A binder for this site must cover exposed hydrophobic side chains while accommodating the acidic and basic ones around them. The target is an elongation factor EFG domain-containing protein from Eubacteriales, and the binder is an antibody Fv. All structures and outcomes here are computed rather than measured.

Target sequence: MAFKIAGSMAFKDAMKKAGGILLEPIMKVIVVVPEDYMGDVIGNINSRRGRIEGMEARSGAQEIRAFVPLSEMFGYATDLRSRTQGRGNYSMEFDHYEQCPKSIQDKVIADAK

Starting Fv: VH: QVQLQESGPGLVKPSETLSLTCTVSGFSISNYYWHWVRQAPGKGLEWLGVIRGAAPPKYNTPFTSRLTISVDTSKNQFSLKLSSVTAADTAVYYCARLFSLDGDHWGQGTLVTVSS VL: EIVLTQSPDFQSVTPKEKVTITCRASQSVYILLHWYQQKPDQSPKLLIKHATELQSGIPSRFSGSGSGTDFTLTINSLEAEDAATYYCQQHLQAPYTFGQGTKLEIK

Backbone model:
């Protein structure tokens, strides 16, 4: 069963603790952009700790499939529109949990106090 | 730790089906993309295909008619079947979890020889 | 299909020297290019992901550069243990092809 998660409030509620280790939600993100913007979009996804799964041509555009931690998706809609001059769009849905890096775990714990 | 281990017959007769299984431990198989890669003796790496959960697998073009990759979630395994083999299919076969956030995980590889 | 062509195919190298290996893609793969090291009778080992990102546990003498179609793996101050075969792999689209490999040997 797949869960759809959106927004910054969902991130804090979706974090799970397993065996004293925090798990962070990983989103499957699909970005559709004209080819001219591909390099900037791929670079930005990478800077958000994303990993590109692949891409396929879609009528008049390119579809980029990626996994990105939910915490890195806040503000993405605005950033994508700015980078693509309004021609990019995206969707995301929850995919799975992964162990978050120690630095992220420490920040989340500190922020929750 | 994610650990992958290939298993299956090391010798297969020409025209028969090569069948391998990758057993995954330390992690649930259903969440990721799982790959098969092979390497003929003295040659380079050749990507064969990938599968994730119940989604249709993707295969390297020369293998689309002979290759089947499948998942058995109850055993936490994924498998490769390559039909109508010839000596050209002799290789070390690797299963792998590629392109993960924490890097790659590879099996140790298993040599499959196609010989009469 | 995206073809990756490495250069050179073979290189005999002296310890402590700088080594460069190139990978050229038949079309842009942006930064979706990874580098692997493979020693005899071992599985491939990821060195560099996304063209430039050093994998955890890999010595800092390894570095990657490039984007688009032209990529370079650099070993600054080669060590004896770096004798191996090196492969690039693109991750833009299936089939996720490898380069033909570059074998480094110690002089």
């Amino acid at each position: 069963m797949a869960f759809k998660i959106a927004g910054s409030m969902a991130f804090k509620d979706a974090m799970k603790k397993a065996g004293g280790i925090l798990l962070e939600p990983i989103m499957k993100v699909i970005v559709v952009v004209p080819e001219d913007y591909m390099g900037d979009v791929i670079g930005n996804i990478n800077s958000r700790r994303g990993r590109i799964e692949g891409m396929e041509a879609r009528s008049g555009a390119q579809e980029i499939r990626a996994f990105v931690p939910l915490s890195e998706m806040f503000g993405y809609a605005t950033d994508l529109r700015s980078r693509t001059q309004g021609r990019g769009n995206y969707s995301m849905e929850f995919d799975h949990y992964e162990q978050c890096p120690k630095s992220i775990q420490d920040k989340v714990i500190a922020d929750a106090k | 730790q994610v650990q992958l281990q290939e298993s299956g017959p090391g010798l297969v007769k020409p025209s028969e089906t090569l069948s391998l299984t990758c057993t995954v431990s330390g992690f649930s198989i259903s969440n990721y993309y799982w790959h098969w890669v092979r390497q003929a003796p003295g040659k380079g790496l050749e990507w064969l295909g990938v599968i994730r959960g119940a989604a249709p697998p993707k295969y390297n073009t020369p293998f689309t008619s002979r290759l089947t990759i499948s998942v058995d979630t109850s055993k936490n395994q994924f498998s490769l079947k390559l039909s109508s083999v010839t000596a050209a299919d002799t290789a070390v076969y690797y299963c792998a979890r590629l392109f993960s956030l924490d890097g790659d995980h590879w099996g140790q590889g298993t040599l499959v020889t196609v010989s009469s | 299909e995206i073809v990756l062509t490495q250069s050179p195919d073979f290189q005999s190298v002296t310890p402590k020297e700088k080594v460069t290996i190139t990978c050229r893609a038949s079309q842009s793969v942006y930064i979706l290019l990874h580098w692997y090291q493979q020693k005899p009778d071992q599985s491939p080992k990821l060195l560099i992901k996304h063209a430039t990102e050093l994998q955890s546990g890999i010595p800092s003498r390894f570095s990657g550069s490039g984007s688009g179609t032209d990529f370079t793996l650099t070993i600054n101050s080669l060590e004896a243990e770096d004798a191996a075969t090196y492969y690039c792999q693109q991750h833009l689209q299936a089939p996720y092809t490898f380069g033909q490999g570059t074998k480094l040997e110690i002089k």

Numbering is sequential along each chain. Binder residues carry VH or VL, and the others belong to the target.

## Variant 1: VH 58 and VL 30

VH p.Lys58Gln replaces a lysine salt-bridged to target Glu56 and close to Arg65, while VL p.Tyr30Phe alters a ring lying against Met38, Gly39 and Ile42. Predicted affinity is much lower than for the starting design, which remains the running best. No reliable complex emerges, and neither swap can be blamed alone.

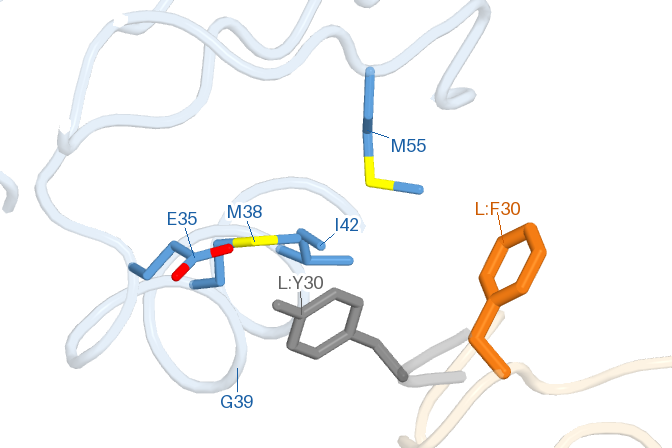
VL p.Tyr30Phe beside target Met38, Gly39 and Ile42, with the old side chain gray, the new one orange and target residues blue. These views use one predicted model apiece and draw its polar contacts as dashes; some don't hold up in repeat predictions, and the text doesn't count them.

## Variant 2: VL 31

VL p.Ile31His changes a side chain resting on target Ile42 and Asn46. The result is far lower predicted affinity, with no dependable binding geometry. A polar ring may fit this helix less well than a compact, branched hydrocarbon.

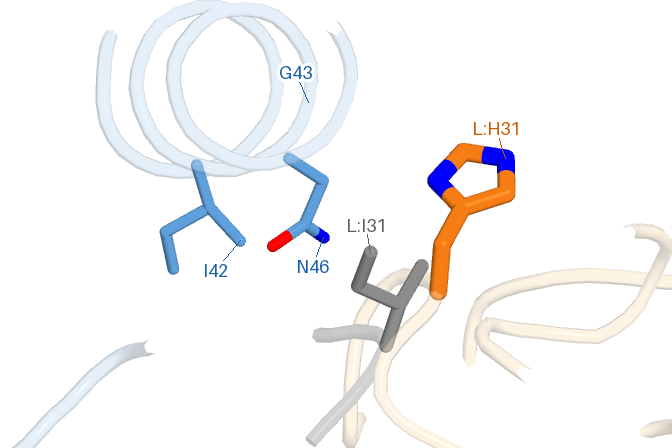
VL p.Ile31His with target Ile42, Gly43 and Asn46.

## Variant 3: VH 101

VH p.Leu101Tyr replaces a CDR-H3 leucine that contacts target Arg51 and Glu98. Predicted affinity is higher, making this the running best. The tyrosine lies against Arg49 and Pro101 instead, and its broad ring plausibly suits these loop residues. Elsewhere, VH Arg52 gains contact with target Phe67, while VH Phe99 loses a backbone hydrogen bond to Arg51.

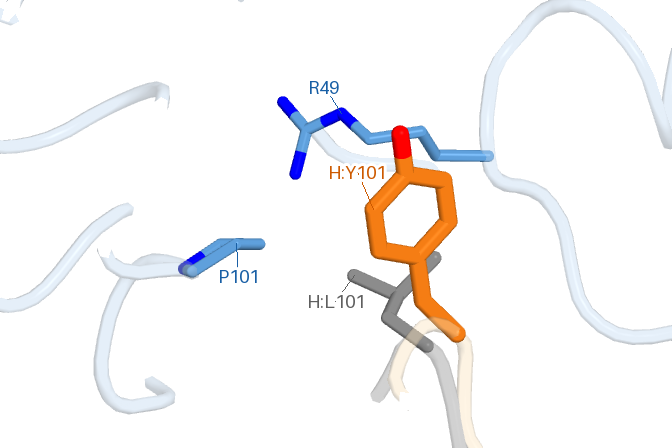
VH p.Leu101Tyr near target Arg49 and Pro101, with the old binder overlaid on the new pose.

## Variant 4: VL 31

VL p.Ile31Phe enlarges a residue that now only grazes target Gly43 and Asn46. Against the running best, predicted affinity is much lower. The ring contacts Ile42, Gly43 and Asn46, but VL His50 loses its packing against Asn46. The added bulk may disturb a neighbor's fit.

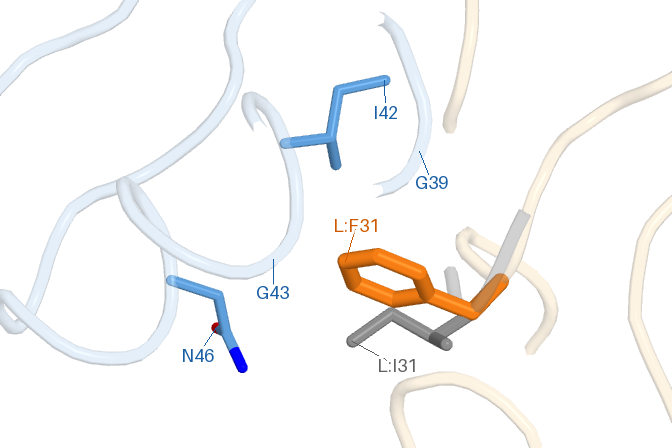
VL p.Ile31Phe beside target Ile42, Gly43 and Asn46.

## Variant 5: VH 101

VH p.Tyr101Glu puts an acid where the ring meets target Arg49 and Pro101. Predicted affinity comes out lower. The glutamate forms a salt bridge with Arg49, but gives up Pro101 and sits near Glu24. Lost packing and like-charge repulsion probably outweigh the new ion pair.

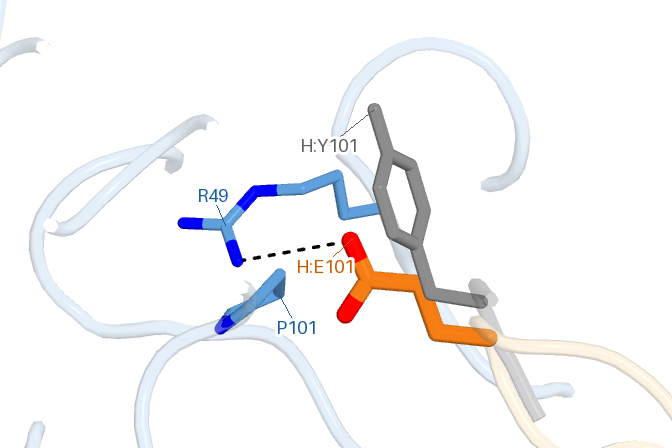
VH p.Tyr101Glu with target Arg49 and Pro101.

## Variant 6: VL 91

VL p.His91Phe replaces a histidine in light contact with target Ile52. This variant has far lower predicted affinity, and the phenylalanine finds no lasting partner on the target. The histidine makes hydrogen bonds to this strand in the starting complex, so polarity may matter, though its slim contact in the running best hardly explains the loss.

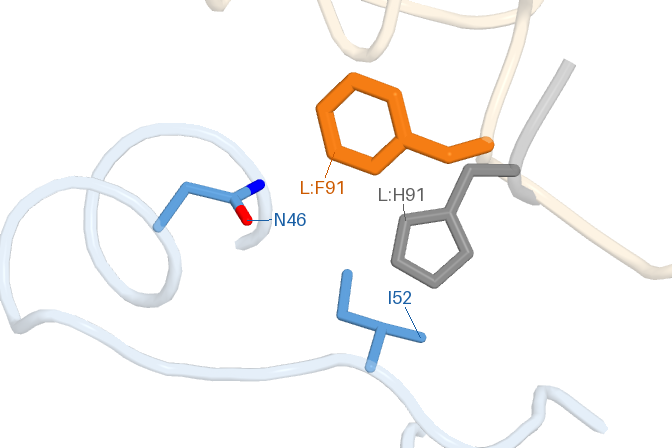
VL p.His91Phe near target Asn46 and Ile52.

## Variant 7: VH 31 and VL 31

VH p.Asn31Gln lengthens an amide touching target His96, and VL p.Ile31Leu moves the branch point of a side chain skimming Gly43 and Asn46. Together they give much lower predicted affinity. The glutamine keeps His96 and the leucine meets Ile42 and Asn46, but the Fv shifts, separating VH Tyr32 from Glu98 and VH Arg52 from Phe67. Even conservative swaps can apparently unsettle the wider interface.

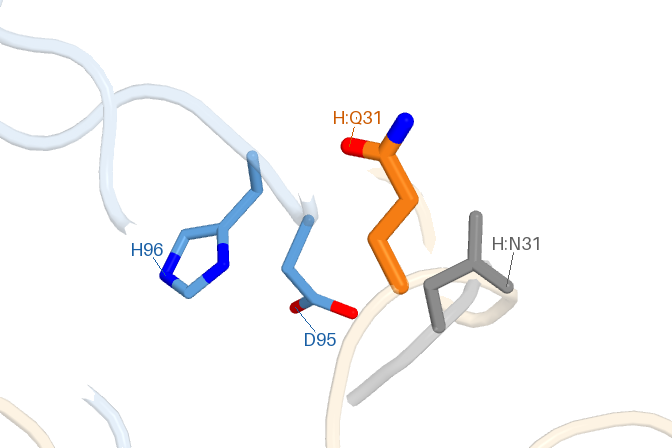
VH p.Asn31Gln near target Asp95 and His96, with the old binder overlaid on the new pose.

## Variant 8: VH 58 and 101

VH p.Lys58Arg changes a lysine now brushing target Glu53, while VH p.Tyr101Glu removes the ring from Arg49 and Pro101. Predicted affinity is far lower. The new arginine sits near Arg65, and the glutamate retains only packing against Arg49. Repulsion may compound a swap already unfavorable alone.

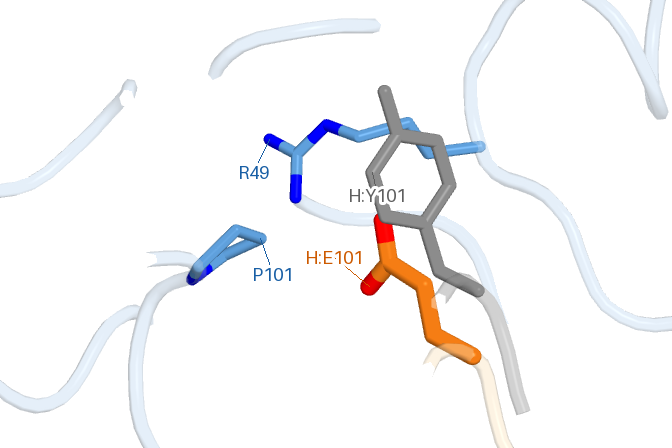
VH p.Tyr101Glu beside target Arg49 and Pro101.

## Variant 9: VH 101 and VL 30

VH p.Tyr101Leu restores leucine at the contact with target Arg49 and Pro101, and VL p.Tyr30Gly deletes the side chain covering Met38, Gly39 and Ile42. Much lower predicted affinity follows, and the Fv cannot be placed with confidence. Losing both aromatic surfaces is a plausible cause, though their shares are unknown.

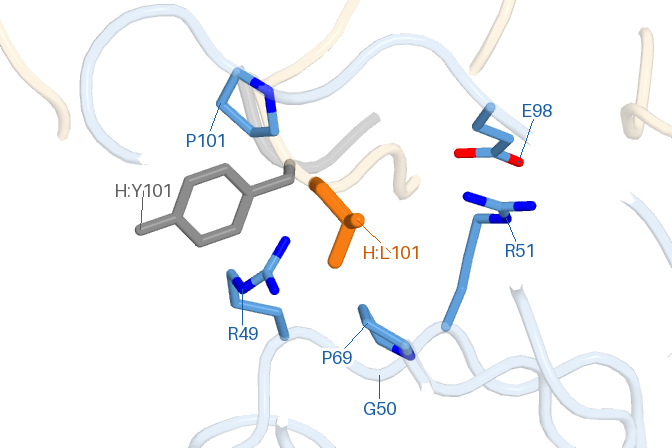
VH p.Tyr101Leu among target Arg49, Arg51, Glu98 and Pro101.

## Variant 10: VH 33 and 99

VH p.Tyr33Phe trims a tyrosine that hydrogen-bonds to target Glu53 and rests against it and Phe67. VH p.Phe99Asn replaces a ring that scarcely reaches Arg51. Predicted affinity is higher, and both swaps join the running best. VH Phe33 keeps the packing, VH Asn99 grazes Arg51 and Ile52, and VH Lys58 gains a salt bridge to Glu53. That bridge may offset the lost hydrogen bond, but neither swap earns separate credit.

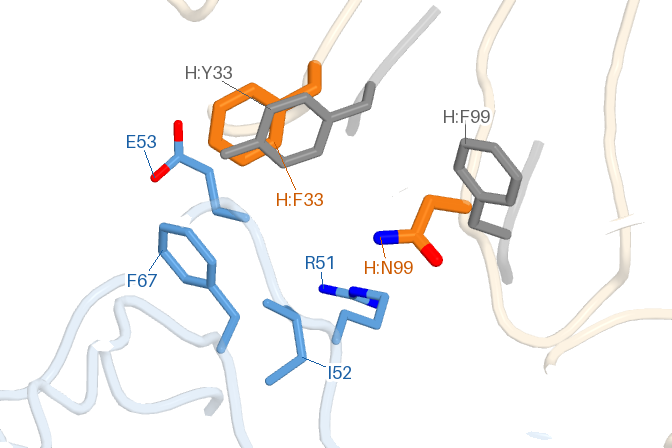
VH p.Tyr33Phe and VH p.Phe99Asn with target Arg51, Ile52, Glu53 and Phe67.

## Variant 11: VH 33

VH p.Phe33Gly removes the ring touching target Glu53 and Phe67. This leaves predicted affinity much lower. The glycine backbone hydrogen-bonds to Glu53, but the Fv moves, breaking the VH Lys58 salt bridge and parting VH Tyr101 from Pro101. The ring probably helps seat the binder.

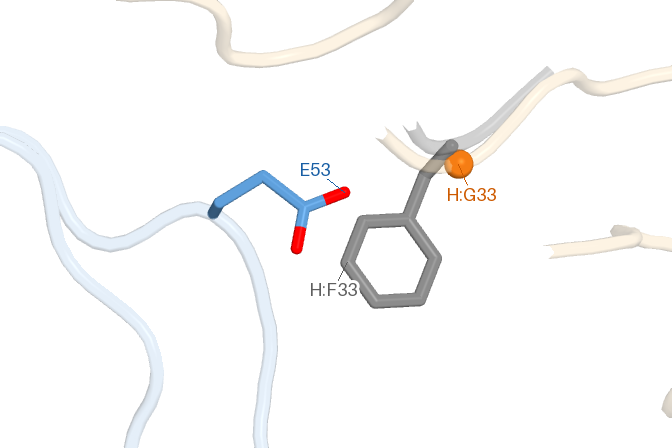
VH p.Phe33Gly near target Glu53, with the old binder overlaid on the new pose.

## Variant 12: VH 31 and VL 53

VH p.Asn31Ser shortens the residue against target His96, and VL p.Glu53Asn shortens a hydrogen-bond partner of target Asn46. For this pair, predicted affinity is lower. The serine still meets His96, whereas the new asparagine only brushes Asn46. The missing hydrogen bond is a likely cause, although neither swap is tested alone.

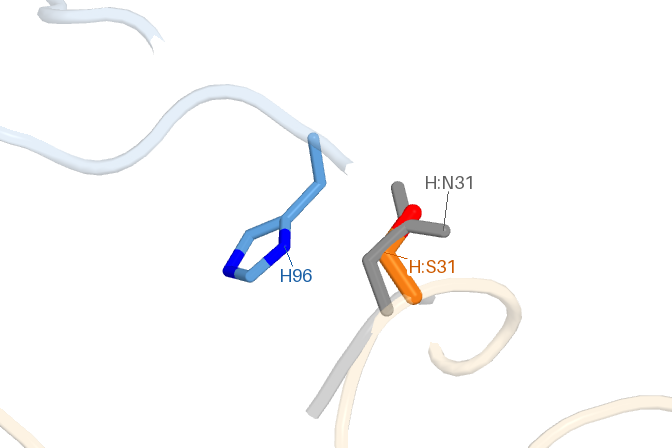
VH p.Asn31Ser beside target His96.

## Variant 13: VH 99

VH p.Asn99Pro changes a residue lightly touching target Arg51 and Ile52. Predicted affinity ends up far lower. The proline still grazes Arg51, but VH Lys58 loses its salt bridge and VL Glu53 its hydrogen bond to Asn46. Proline restricts the backbone and may distort CDR-H3.

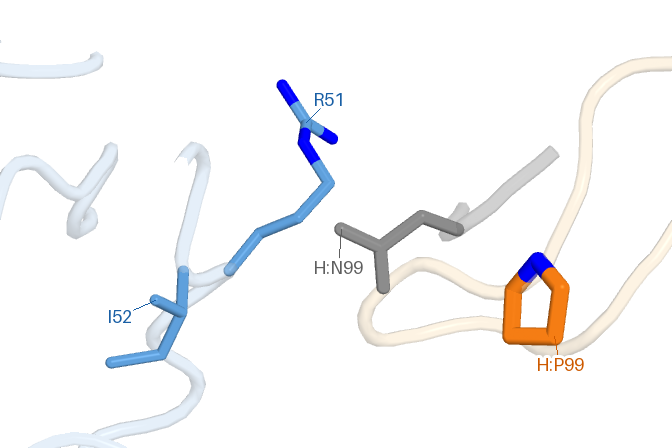
VH p.Asn99Pro with target Arg51 and Ile52.

## Variant 14: VH 55

VH p.Ala55Glu adds charge at a CDR-H2 position with no stable target contact. Predicted affinity is higher, and the variant becomes the running best. The glutamate pairs with target Arg65, probably supplying a useful countercharge beside a basic binder loop. VH Asn99 also gains a hydrogen bond to target Glu53, while VH Lys58 and VL Tyr96 lose their bonds to that residue.

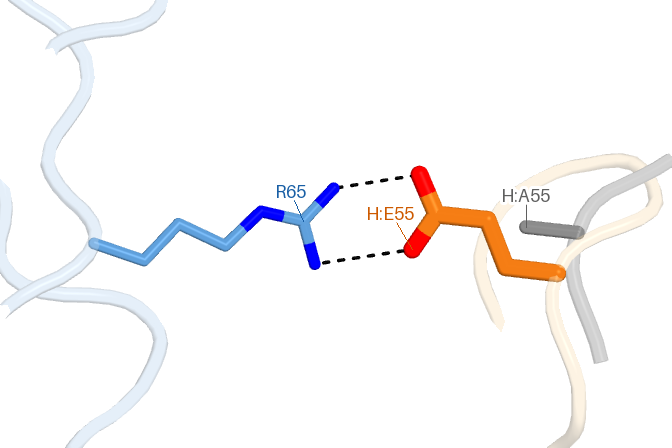
VH p.Ala55Glu beside target Arg65.

## Variant 15: VH 33 and 101

VH p.Phe33Tyr returns a hydroxyl to the ring on target Glu53 and Phe67, while VH p.Tyr101Ser shrinks the residue against Arg49 and Pro101. Predicted affinity is essentially unchanged, so the running best stands. The serine only skims Arg51 and Glu98, but VH Tyr33 keeps its packing and hydrogen-bonds to Arg65. Further hydrogen bonds from VH Tyr32, VL Tyr96 and the VL Leu92 backbone may help compensate for the missing ring.

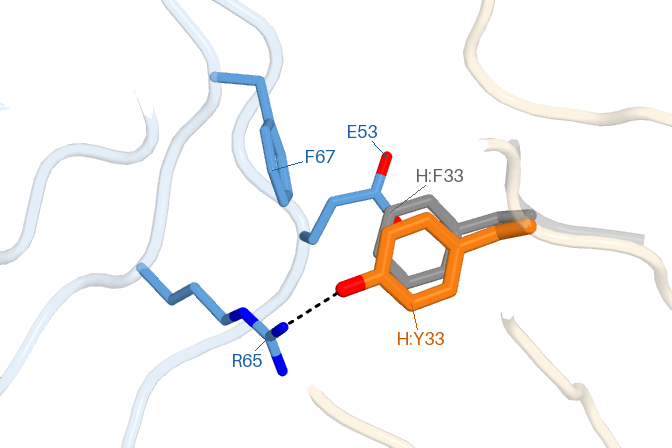
VH p.Phe33Tyr with target Glu53, Arg65 and Phe67.

## Variant 16: VL 30 and 32

VL p.Tyr30Phe alters the ring over target Met38, Gly39 and Ile42, and VL p.Leu32Trp enlarges the residue against Ile42 and Ile52. The pair yields much lower predicted affinity and no trustworthy pose. Tryptophan may crowd the site, but the missing hydroxyl, shared with variant 1, could also matter.

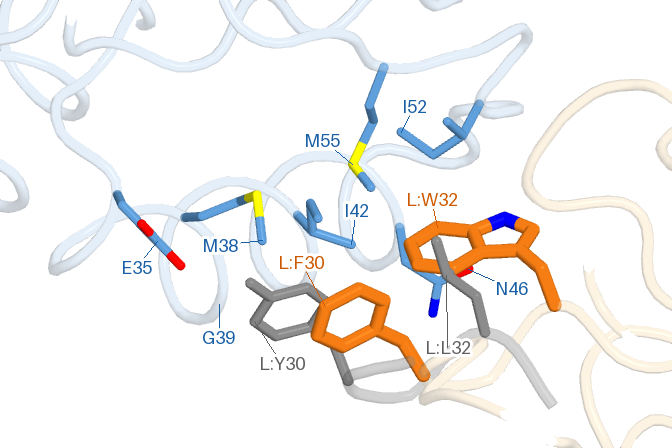
VL p.Leu32Trp and VL p.Tyr30Phe near target Met38, Gly39, Ile42 and Ile52.

## The design and its interface

Variant 14 is the overall best, with far higher predicted affinity than the start and a confidently modelled interface. It carries VH p.Tyr33Phe, VH p.Ala55Glu, VH p.Phe99Asn and VH p.Leu101Tyr, with VL unchanged.

Final Fv: VH: QVQLQESGPGLVKPSETLSLTCTVSGFSISNYFWHWVRQAPGKGLEWLGVIRGAEPPKYNTPFTSRLTISVDTSKNQFSLKLSSVTAADTAVYYCARLNSYDGDHWGQGTLVTVSS VL: EIVLTQSPDFQSVTPKEKVTITCRASQSVYILLHWYQQKPDQSPKLLIKHATELQSGIPSRFSGSGSGTDFTLTINSLEAEDAATYYCQQHLQAPYTFGQGTKLEIK

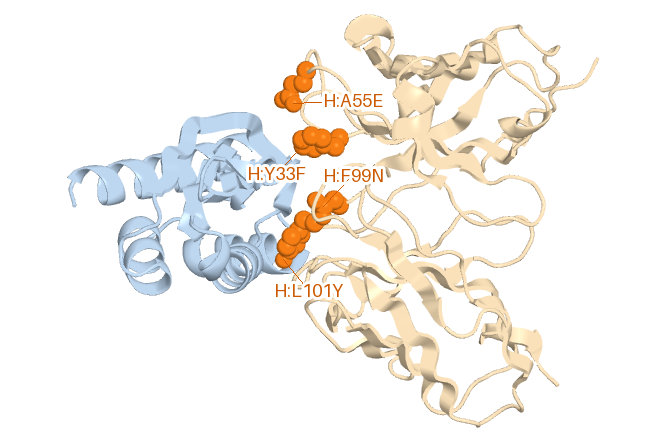
The final complex, with the target pale blue, the binder pale orange and side chains that differ from the start as orange spheres.

Along the target helix, the predictions favor the original VL surface: VL Tyr30 and VL Leu32 around Ile42, with VL Ile31, VL His50 and VL Glu53 meeting Asn46. On the strands, they favor an aromatic ring at VH 33 against Phe67, polar VH Asn99 and VL His91 toward target Glu53, and an acid at VH 55 opposite Arg65. VH Arg52 pairs with Asp95 but is never varied. At VH 101, tyrosine is preferred to leucine or glutamate, although serine is tolerated alongside VH Tyr33.

The predictions argue against rings at VL 31, phenylalanine at VL 91, glycine at VH 33 and proline at VH 99. They also suggest checking the neighbors of any added charge, since a new salt bridge may not repay lost packing or a like charge nearby.